A tyrosine on a helix of the target sat at the heart of this site, touched by both CDR1 and CDR3 of the starting nanobody. The target was a Flavobacteriales protein annotated as part of a plasmid stabilization system. All structures and outcomes here were predicted by computation, and none was measured.

Target sequence: MRYNLVILDQAQEEINQAYKYYLEISFSVMKSFDDQLEKAYQSLETNPFFQFRYKRLRALPFKSFPYMIFFDINEEEKVVYIYSVFNTNQSPEKYPDR

Starting nanobody: QVQLVESGGGLVQPGGRLRLSCAASGFTFRIVATQWYRQSPGTERELVAAIADVDDRTDYGDSVKGRFTISRDNAKTTVYLEMNSLKPEDTATYYCSALQFGRDYWGRGTQVTVSS

Folding the sequences together gives this model.
């Protein structure tokens, strides 16, 4: 059973900013961030039922980068909506409110 | 529909040069990076060159540094690989790949053969 991913506008922009930030360090670091994002996508596609919740959203933290994916599940459509790829160095008050 | 189409491959003698093109279409989101990979039969794909969308920063595999140059046109829809001083060991299928938000998109490849 697989879920389709829909990456919402806020998450797209946050990923873009992360790529820009890590590219300033090196192409290798940017690619490492991208590899962890891809692994997170694969997890969400196969088993998105992570326990950590913030309001109606679930969260999946990265292992080696200070980011967390905030997402929601539409079980009827088999879709995972990715609301935010959140830089955890920011205040929790800035968490997505969905 | 997302498409990457490679072109410009062919047969060339050692010491020769080729220019590969990768044309991108059908993307509704920004491409973050475009990469060239190559693969010979019985081997794993090898990164040849990469170019970042945001500032045209480039990176190269060790075996092609100083011989190959990756670039992008002003419209940012086509990425090029200029291959100079070609060697028989550069013989491979060359694949264009586009990175977009953690997703890899691939072209079908173009053959480069370097032979006397």
């Amino acid at each position: 059973m697989r879920y389709n991913l829909v990456i919402l506008d806020q998450a797209q922009e946050e990923i873009n900013q992360a790529y820009k930030y890590y590219l300033e360090i090196s192409f290798s670091v940017m690619k490492s961030f991208d590899d962890q994002l891809e692994k997170a996508y694969q997890s969400l596609e196969t088993n998105p039922f992570f326990q950590f919740r913030y309001k109606r959203l679930r969260a999946l933290p990265f292992k080696s980068f200070p980011y967390m994916i905030f997402f929601d599940i539409n079980e009827e459509e088999k879709v995972v909506y990715i609301y935010s790829v959140f830089n955890t160095n920011q205040s929790p008050e800035k968490y997505p409110d969905r | 529909q997302v498409q990457l189409v490679e072109s410009g491959g062919g047969l060339v003698q050692p010491g020769g040069r080729l220019r590969l093109s990768c044309a991108a279409s059908g993307f509704t989101f920004r491409i973050v990076a475009t990469q060239w990979y190559r693969q010979s039969p019985g081997t794993e794909r090898e990164l040849v060159a990469a170019i970042a969308d945001v500032d045209d920063r480039t990176d190269y595999g060790d075996s092609v540094k100083g011989r190959f140059t990756i670039s992008r046109d002003n419209a940012k829809t086509t990425v090029y690989l200029e291959m100079n001083s070609l060697k028989p060991e550069d013989t491979a299928t060359y694949y264009c790949s586009a990175l977009q938000f953690g997703r890899d998109y691939w072209g079908r490849g173009t053959q480069v053969t370097v032979s006397s």

Numbering is sequential along each chain, rather than by an antibody scheme. Every mutation was in the nanobody, and each mutant was compared with the template, the best design up to that point.

## R30H and R103V

R30 in CDR1 lay near the target's like-charged K20, while R103 in CDR3 packed against target Y41 and formed a salt bridge with E45. The calculation disfavored replacing them with histidine and valine, and gave no reliable binding mode. Losing the salt bridge may have contributed, but the mutations were not separated.

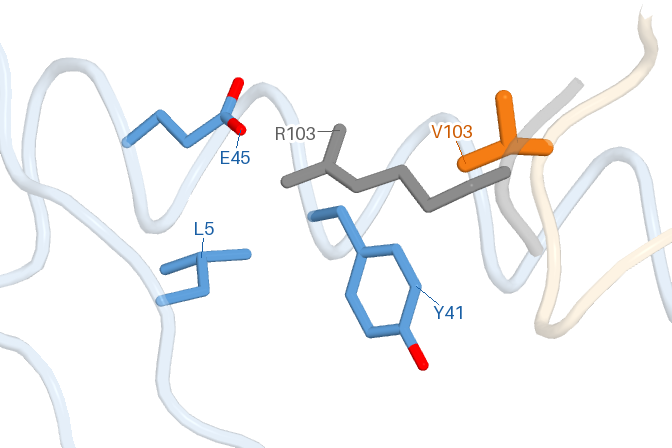
R103V beside target L5, Y41 and E45, with the old side chain gray, the new one orange and target residues blue. These views use one predicted model apiece and draw its polar contacts as dashes; the description keeps to bonds found in a majority of the models.

## R30G and F101L

R30G removed the charge near target K20, and F101L shrank a CDR3 residue that touched target Q12, I15 and N16 and hydrogen-bonded through its backbone to Y41. The modelled interface improved, and this mutant became the template. G30 made no lasting contact, while L101 kept all but the N16 contact. Relief of repulsion, a better fit for leucine, or both could explain the gain.

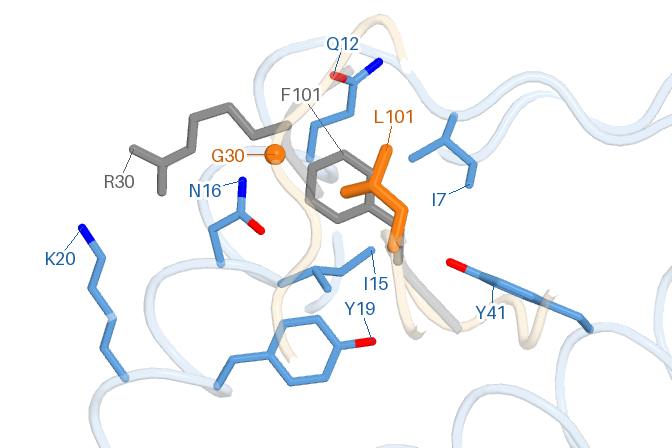
F101L and R30G, with target residues including Q12, I15, K20 and Y41.

## V32L and R57L

V32 in CDR1 rested on target Y19, and R57 in CDR2 packed against target L23 and hydrogen-bonded to its backbone. Leucine at both positions was computed to be unfavorable. The pose was too uncertain to say which mutation mattered.

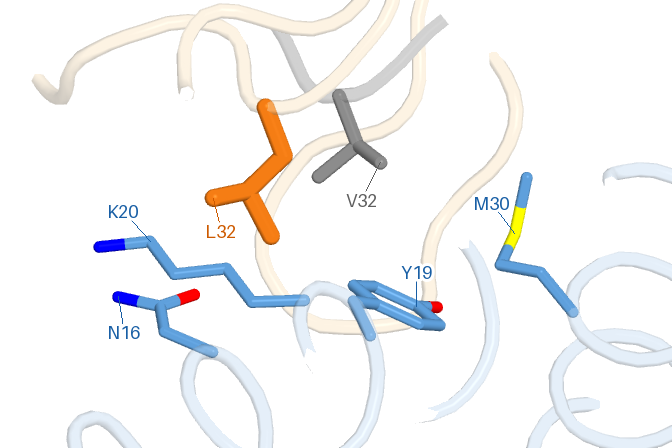
V32L with target N16, Y19, K20 and M30.

## R57E

This mutation reversed the charge of the arginine lying against target L23. The mutant was inferior by the score and could not be placed reliably. A glutamate here would probably sit close to the target's E24, so repulsion was a plausible cause.

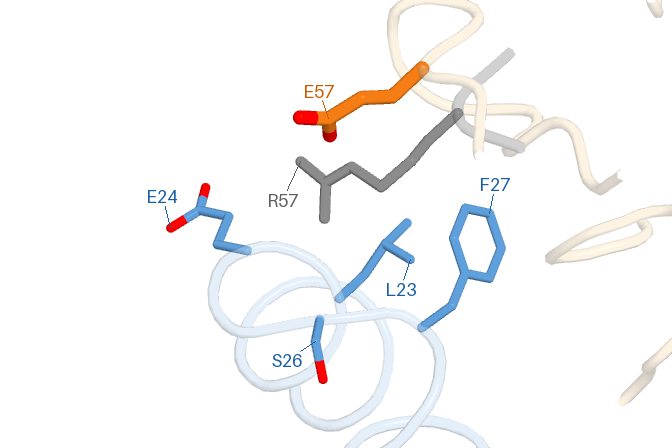
R57E with target L23, E24, S26 and F27.

## F29Y and G102I

F29 in CDR1 only grazed target Q12, and G102 in CDR3 made a backbone hydrogen bond to target Y19. With tyrosine and isoleucine in their places, the modelled interface deteriorated and the pose became doubtful. A branched side chain may have crowded the backbone's approach to Y19, though F29Y could also have contributed.

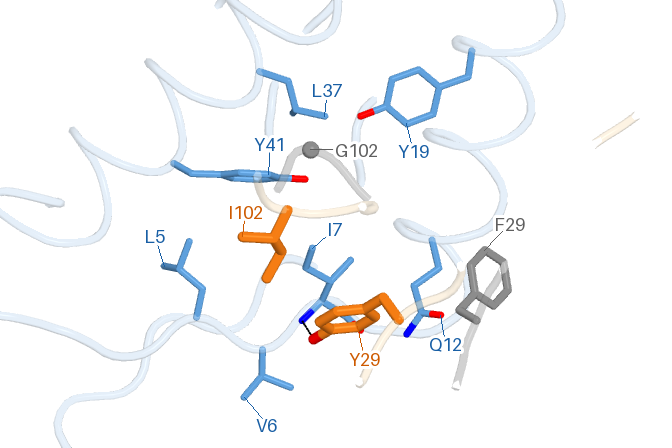
G102I and F29Y, with target residues including Q12, Y19, L37 and Y41.

## A52G and R103I

A52 in CDR2 contacted target L23 and F27, and R103 engaged target Y41 and E45. The glycine and isoleucine pair was strongly disfavored by the calculation, leaving no dependable pose. Glycine has no methyl to pack and isoleucine cannot form a salt bridge, so either loss could have mattered.

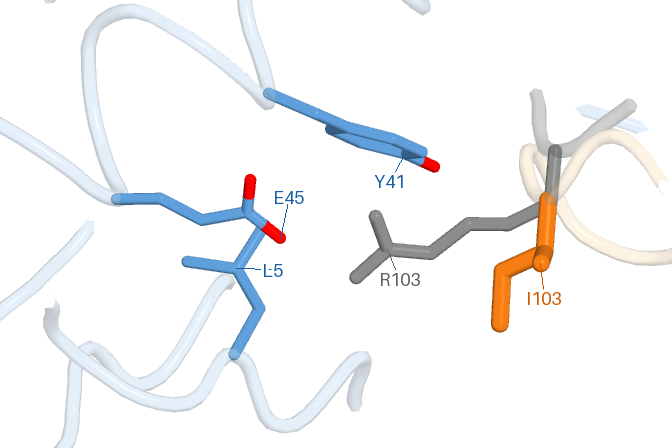
R103I, laid onto the template's pose, with target L5, Y41 and E45.

## L101P

Proline replaced the leucine that touched target Q12 and I15 and whose backbone bonded to Y41. This was computed to be unfavorable. P101 packed against target I15 and Y19, and the nanobody's G102 gained a backbone hydrogen bond to target D34, but the Q12 contact and Y41 bond disappeared. Proline lacks an amide hydrogen and restricts the backbone, which probably cost that bond.

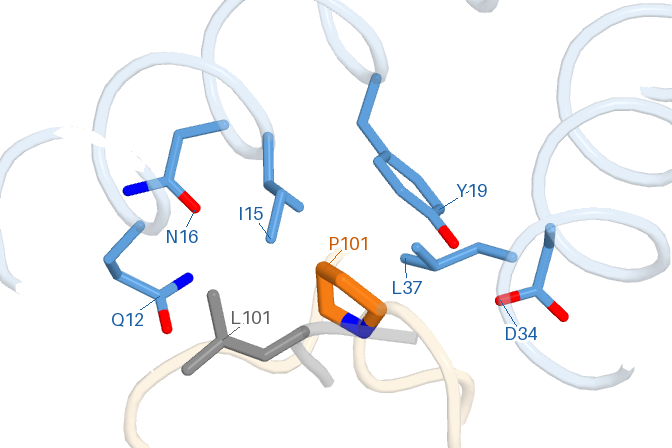
L101P with target residues including Q12, I15, Y19 and D34.

## R57I and G102S

Both original residues made hydrogen bonds, R57 to the backbone of target L23, on which it also packed, and G102 to target Y19. The isoleucine and serine mutant was far inferior by the score, with no trustworthy pose. Even a small side chain may have been too much at 102, although this pair alone could not establish that.

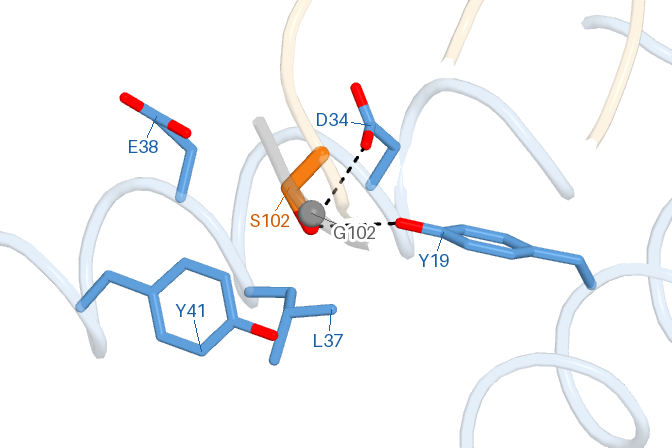
G102S with target Y19, D34, L37, E38 and Y41.

## D104Y

D104 in CDR3 formed a salt bridge with target K31 but also lay near the acidic D34, D35 and E38. Tyrosine made the modelled interface deteriorate sharply, and no convincing pose emerged. Any relief of repulsion was apparently outweighed, perhaps by the ring's bulk or by some role of the aspartate in shaping the loop.

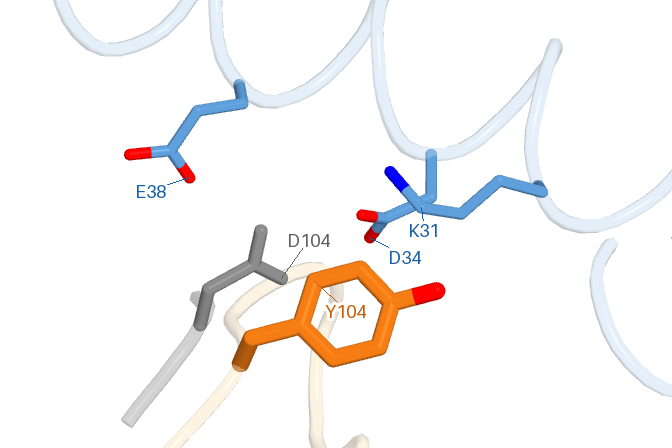
D104Y with target K31, D34 and E38.

## I51F and Q100L

I51 in CDR2 brushed target F27, and Q100 in CDR3 brushed target Y19. The calculation disfavored phenylalanine and leucine at these positions and left the pose unsettled. Such marginal contacts did not explain the result.

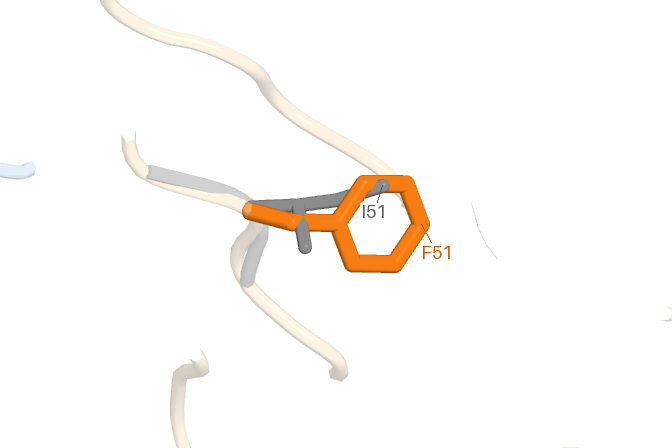
I51F laid onto the template's pose, with no target residue close enough to draw.

## I51V

This mutation trimmed one carbon from the isoleucine that just reached target F27. The mutant was about level by the score, and the template was retained. V51 had no persistent target contact, suggesting that the original one contributed little.

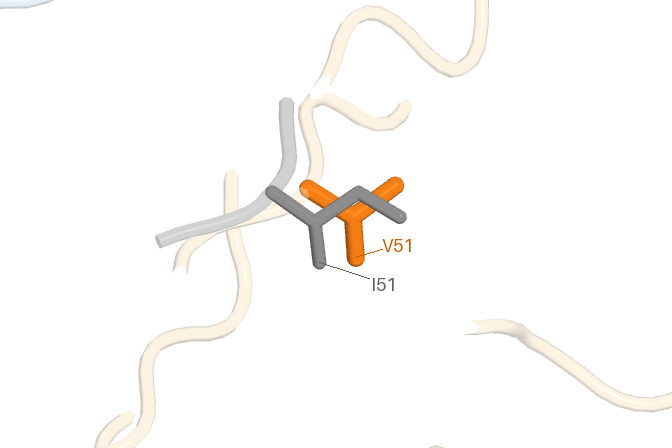
I51V, with no target residue near enough to be shown.

## A33F

Phenylalanine replaced a CDR1 alanine that made only glancing contact with target F27 and M30. The calculation favored it, and it was carried forward. F33 packed against target Y19, L23, F27 and M30, probably filling a hydrophobic space that alanine had left open.

Nearby contacts shifted too. The nanobody's I31 reached target N16 and K20, its L99 exchanged target M30 for Y19, and its V32 lost Y19.

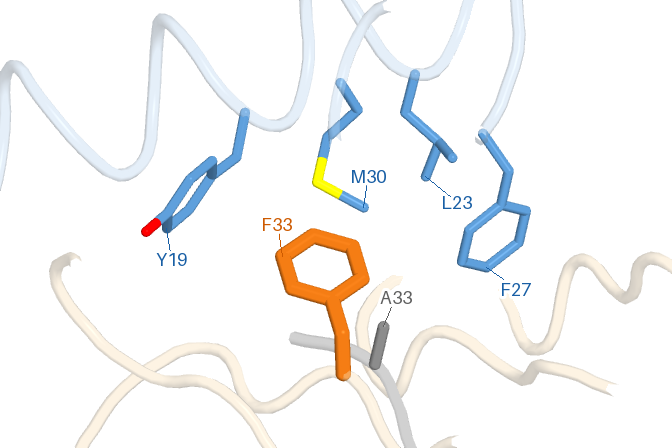
A33F with target Y19, L23, F27 and M30.

## D53S and R57I

D53 in CDR2 had no stable target contact. R57 now packed on target L23 and E24, bonding to the backbone of the first and forming a salt bridge with the second. Serine and isoleucine were computed to be favorable, giving a new template.

S53 stayed clear of the target, and I57 only skimmed L23 and F27. The nanobody's I31 gained a backbone hydrogen bond to target N16, and its D55 no longer lay near target E24. Its D104 lost both the salt bridge to target K31 and its proximity to D35. The gain may have come from these indirect shifts, and neither mutation could be credited alone. Since R57I was tolerated here, G102S became the likelier cause of their earlier joint result.

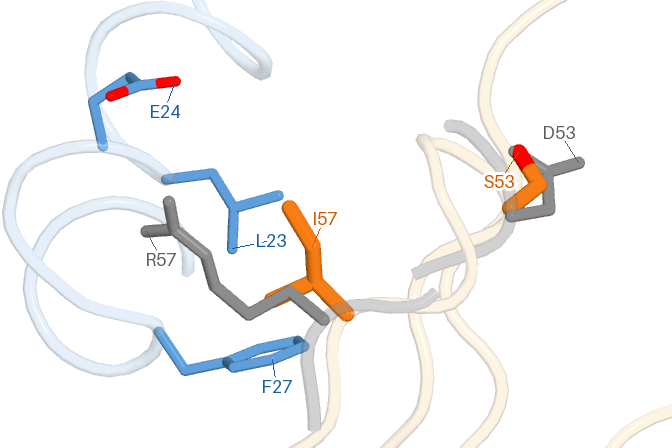
R57I and D53S with target L23, E24 and F27.

## A50G and A52K

Both CDR2 alanines packed against target F27. With glycine and lysine instead, the mutant was heavily disfavored by the calculation and had no credible pose. Removing one methyl and putting a long, charged chain in place of the other probably spoiled the close fit against the ring.

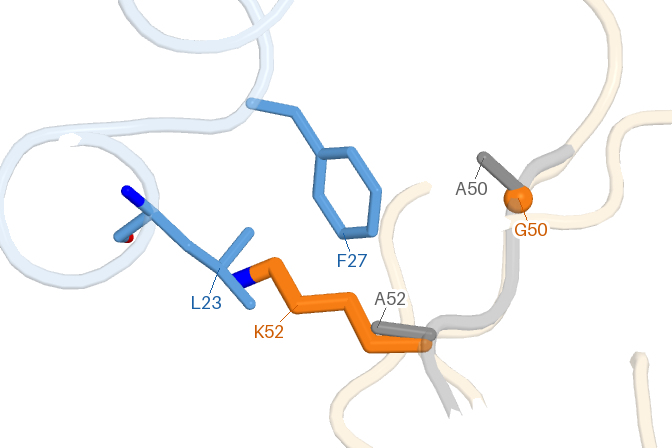
A52K and A50G, laid onto the template's pose, with target L23 and F27.

## G30L and D104N

G30 lightly touched target N16, and D104 lay near the like-charged target D34 and E38. The leucine and asparagine mutant proved far inferior by the score. L30 found no steady partner, while N104 hydrogen-bonded to both acids. Elsewhere, the nanobody's I31 lost its bond to target N16, L99 lost target K31, and L101 lost target I15. These losses seemed to outweigh the local gain, but could not be assigned to either mutation.

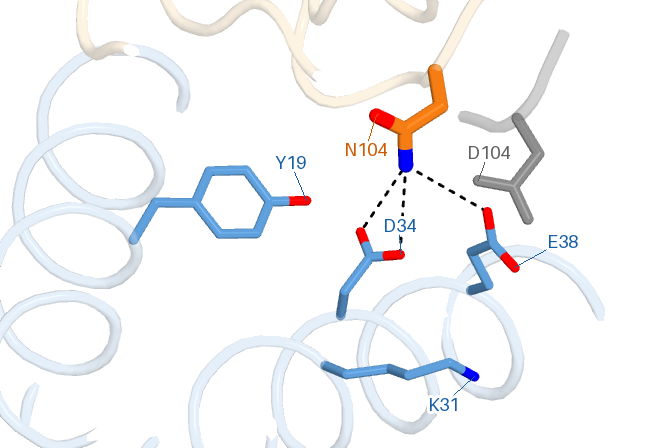
D104N with target Y19, K31, D34 and E38.

## T58W and L99R

T58 in CDR2 made slight contact with target F27, while L99 in CDR3 packed on target Y19, K31 and D34. Tryptophan and arginine together were computed to be highly unfavorable. W58 held no contact. R99 formed salt bridges with target D34 and E38 and bonded to the D34 backbone, but it gave up Y19 and brought its charge near K31. That exchange may have been costly, though the tryptophan could also have been responsible.

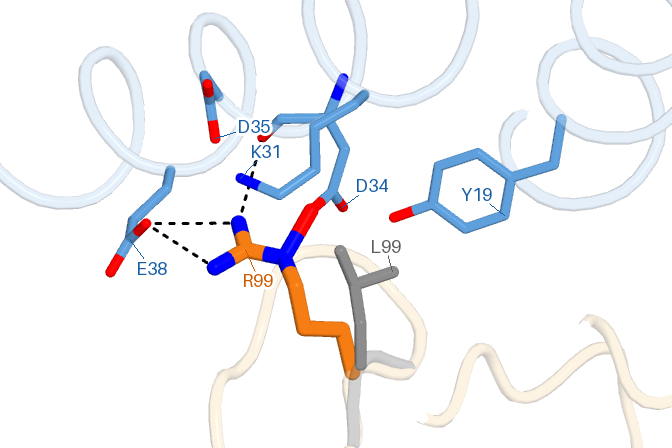
L99R with target Y19, K31, D34, D35 and E38.

## What the predictions favor

The best design carried R30G, A33F, D53S, R57I and F101L. It was far superior to the start by the score, although its predicted interface was only moderately confident.

Final nanobody: QVQLVESGGGLVQPGGRLRLSCAASGFTFGIVFTQWYRQSPGTERELVAAIASVDDITDYGDSVKGRFTISRDNAKTTVYLEMNSLKPEDTATYYCSALQLGRDYWGRGTQVTVSS

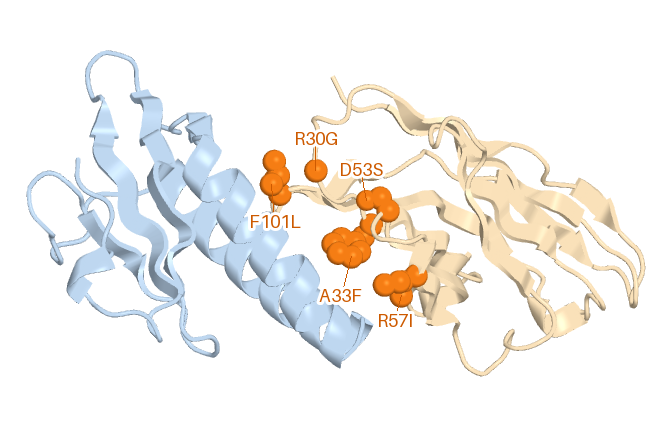
The final complex, with the target pale blue, the nanobody pale orange and the side chains that differ from the start as orange spheres.

The predictions favored covering the target's Y19, L23, F27 and M30 with an aromatic residue at nanobody position 33, the only gain traced to a single mutation. Small alanines at 50 and 52, together with D59, packed against target F27, and I31 held target N16.

In CDR3, the favored arrangement had leucine at 99 against target Y19, K31 and D34, and leucine at 101 against target Q12 and I15. Backbone hydrogen bonds ran from 101 to target Y41 and from glycine 102 to target Y19, while arginine 103 engaged target Y41 and E45. The evidence for these preferences came mostly from paired mutations and remained tentative.

The calculation disfavored glutamate at 57, proline at 101 and tyrosine at 104, as well as every mutant that altered A52, G102 or R103. New polar bonds to the target's D34 and E38 did not compensate when packing was lost elsewhere. Overall, the predictions favored close hydrophobic packing with the backbone hydrogen bonds left intact.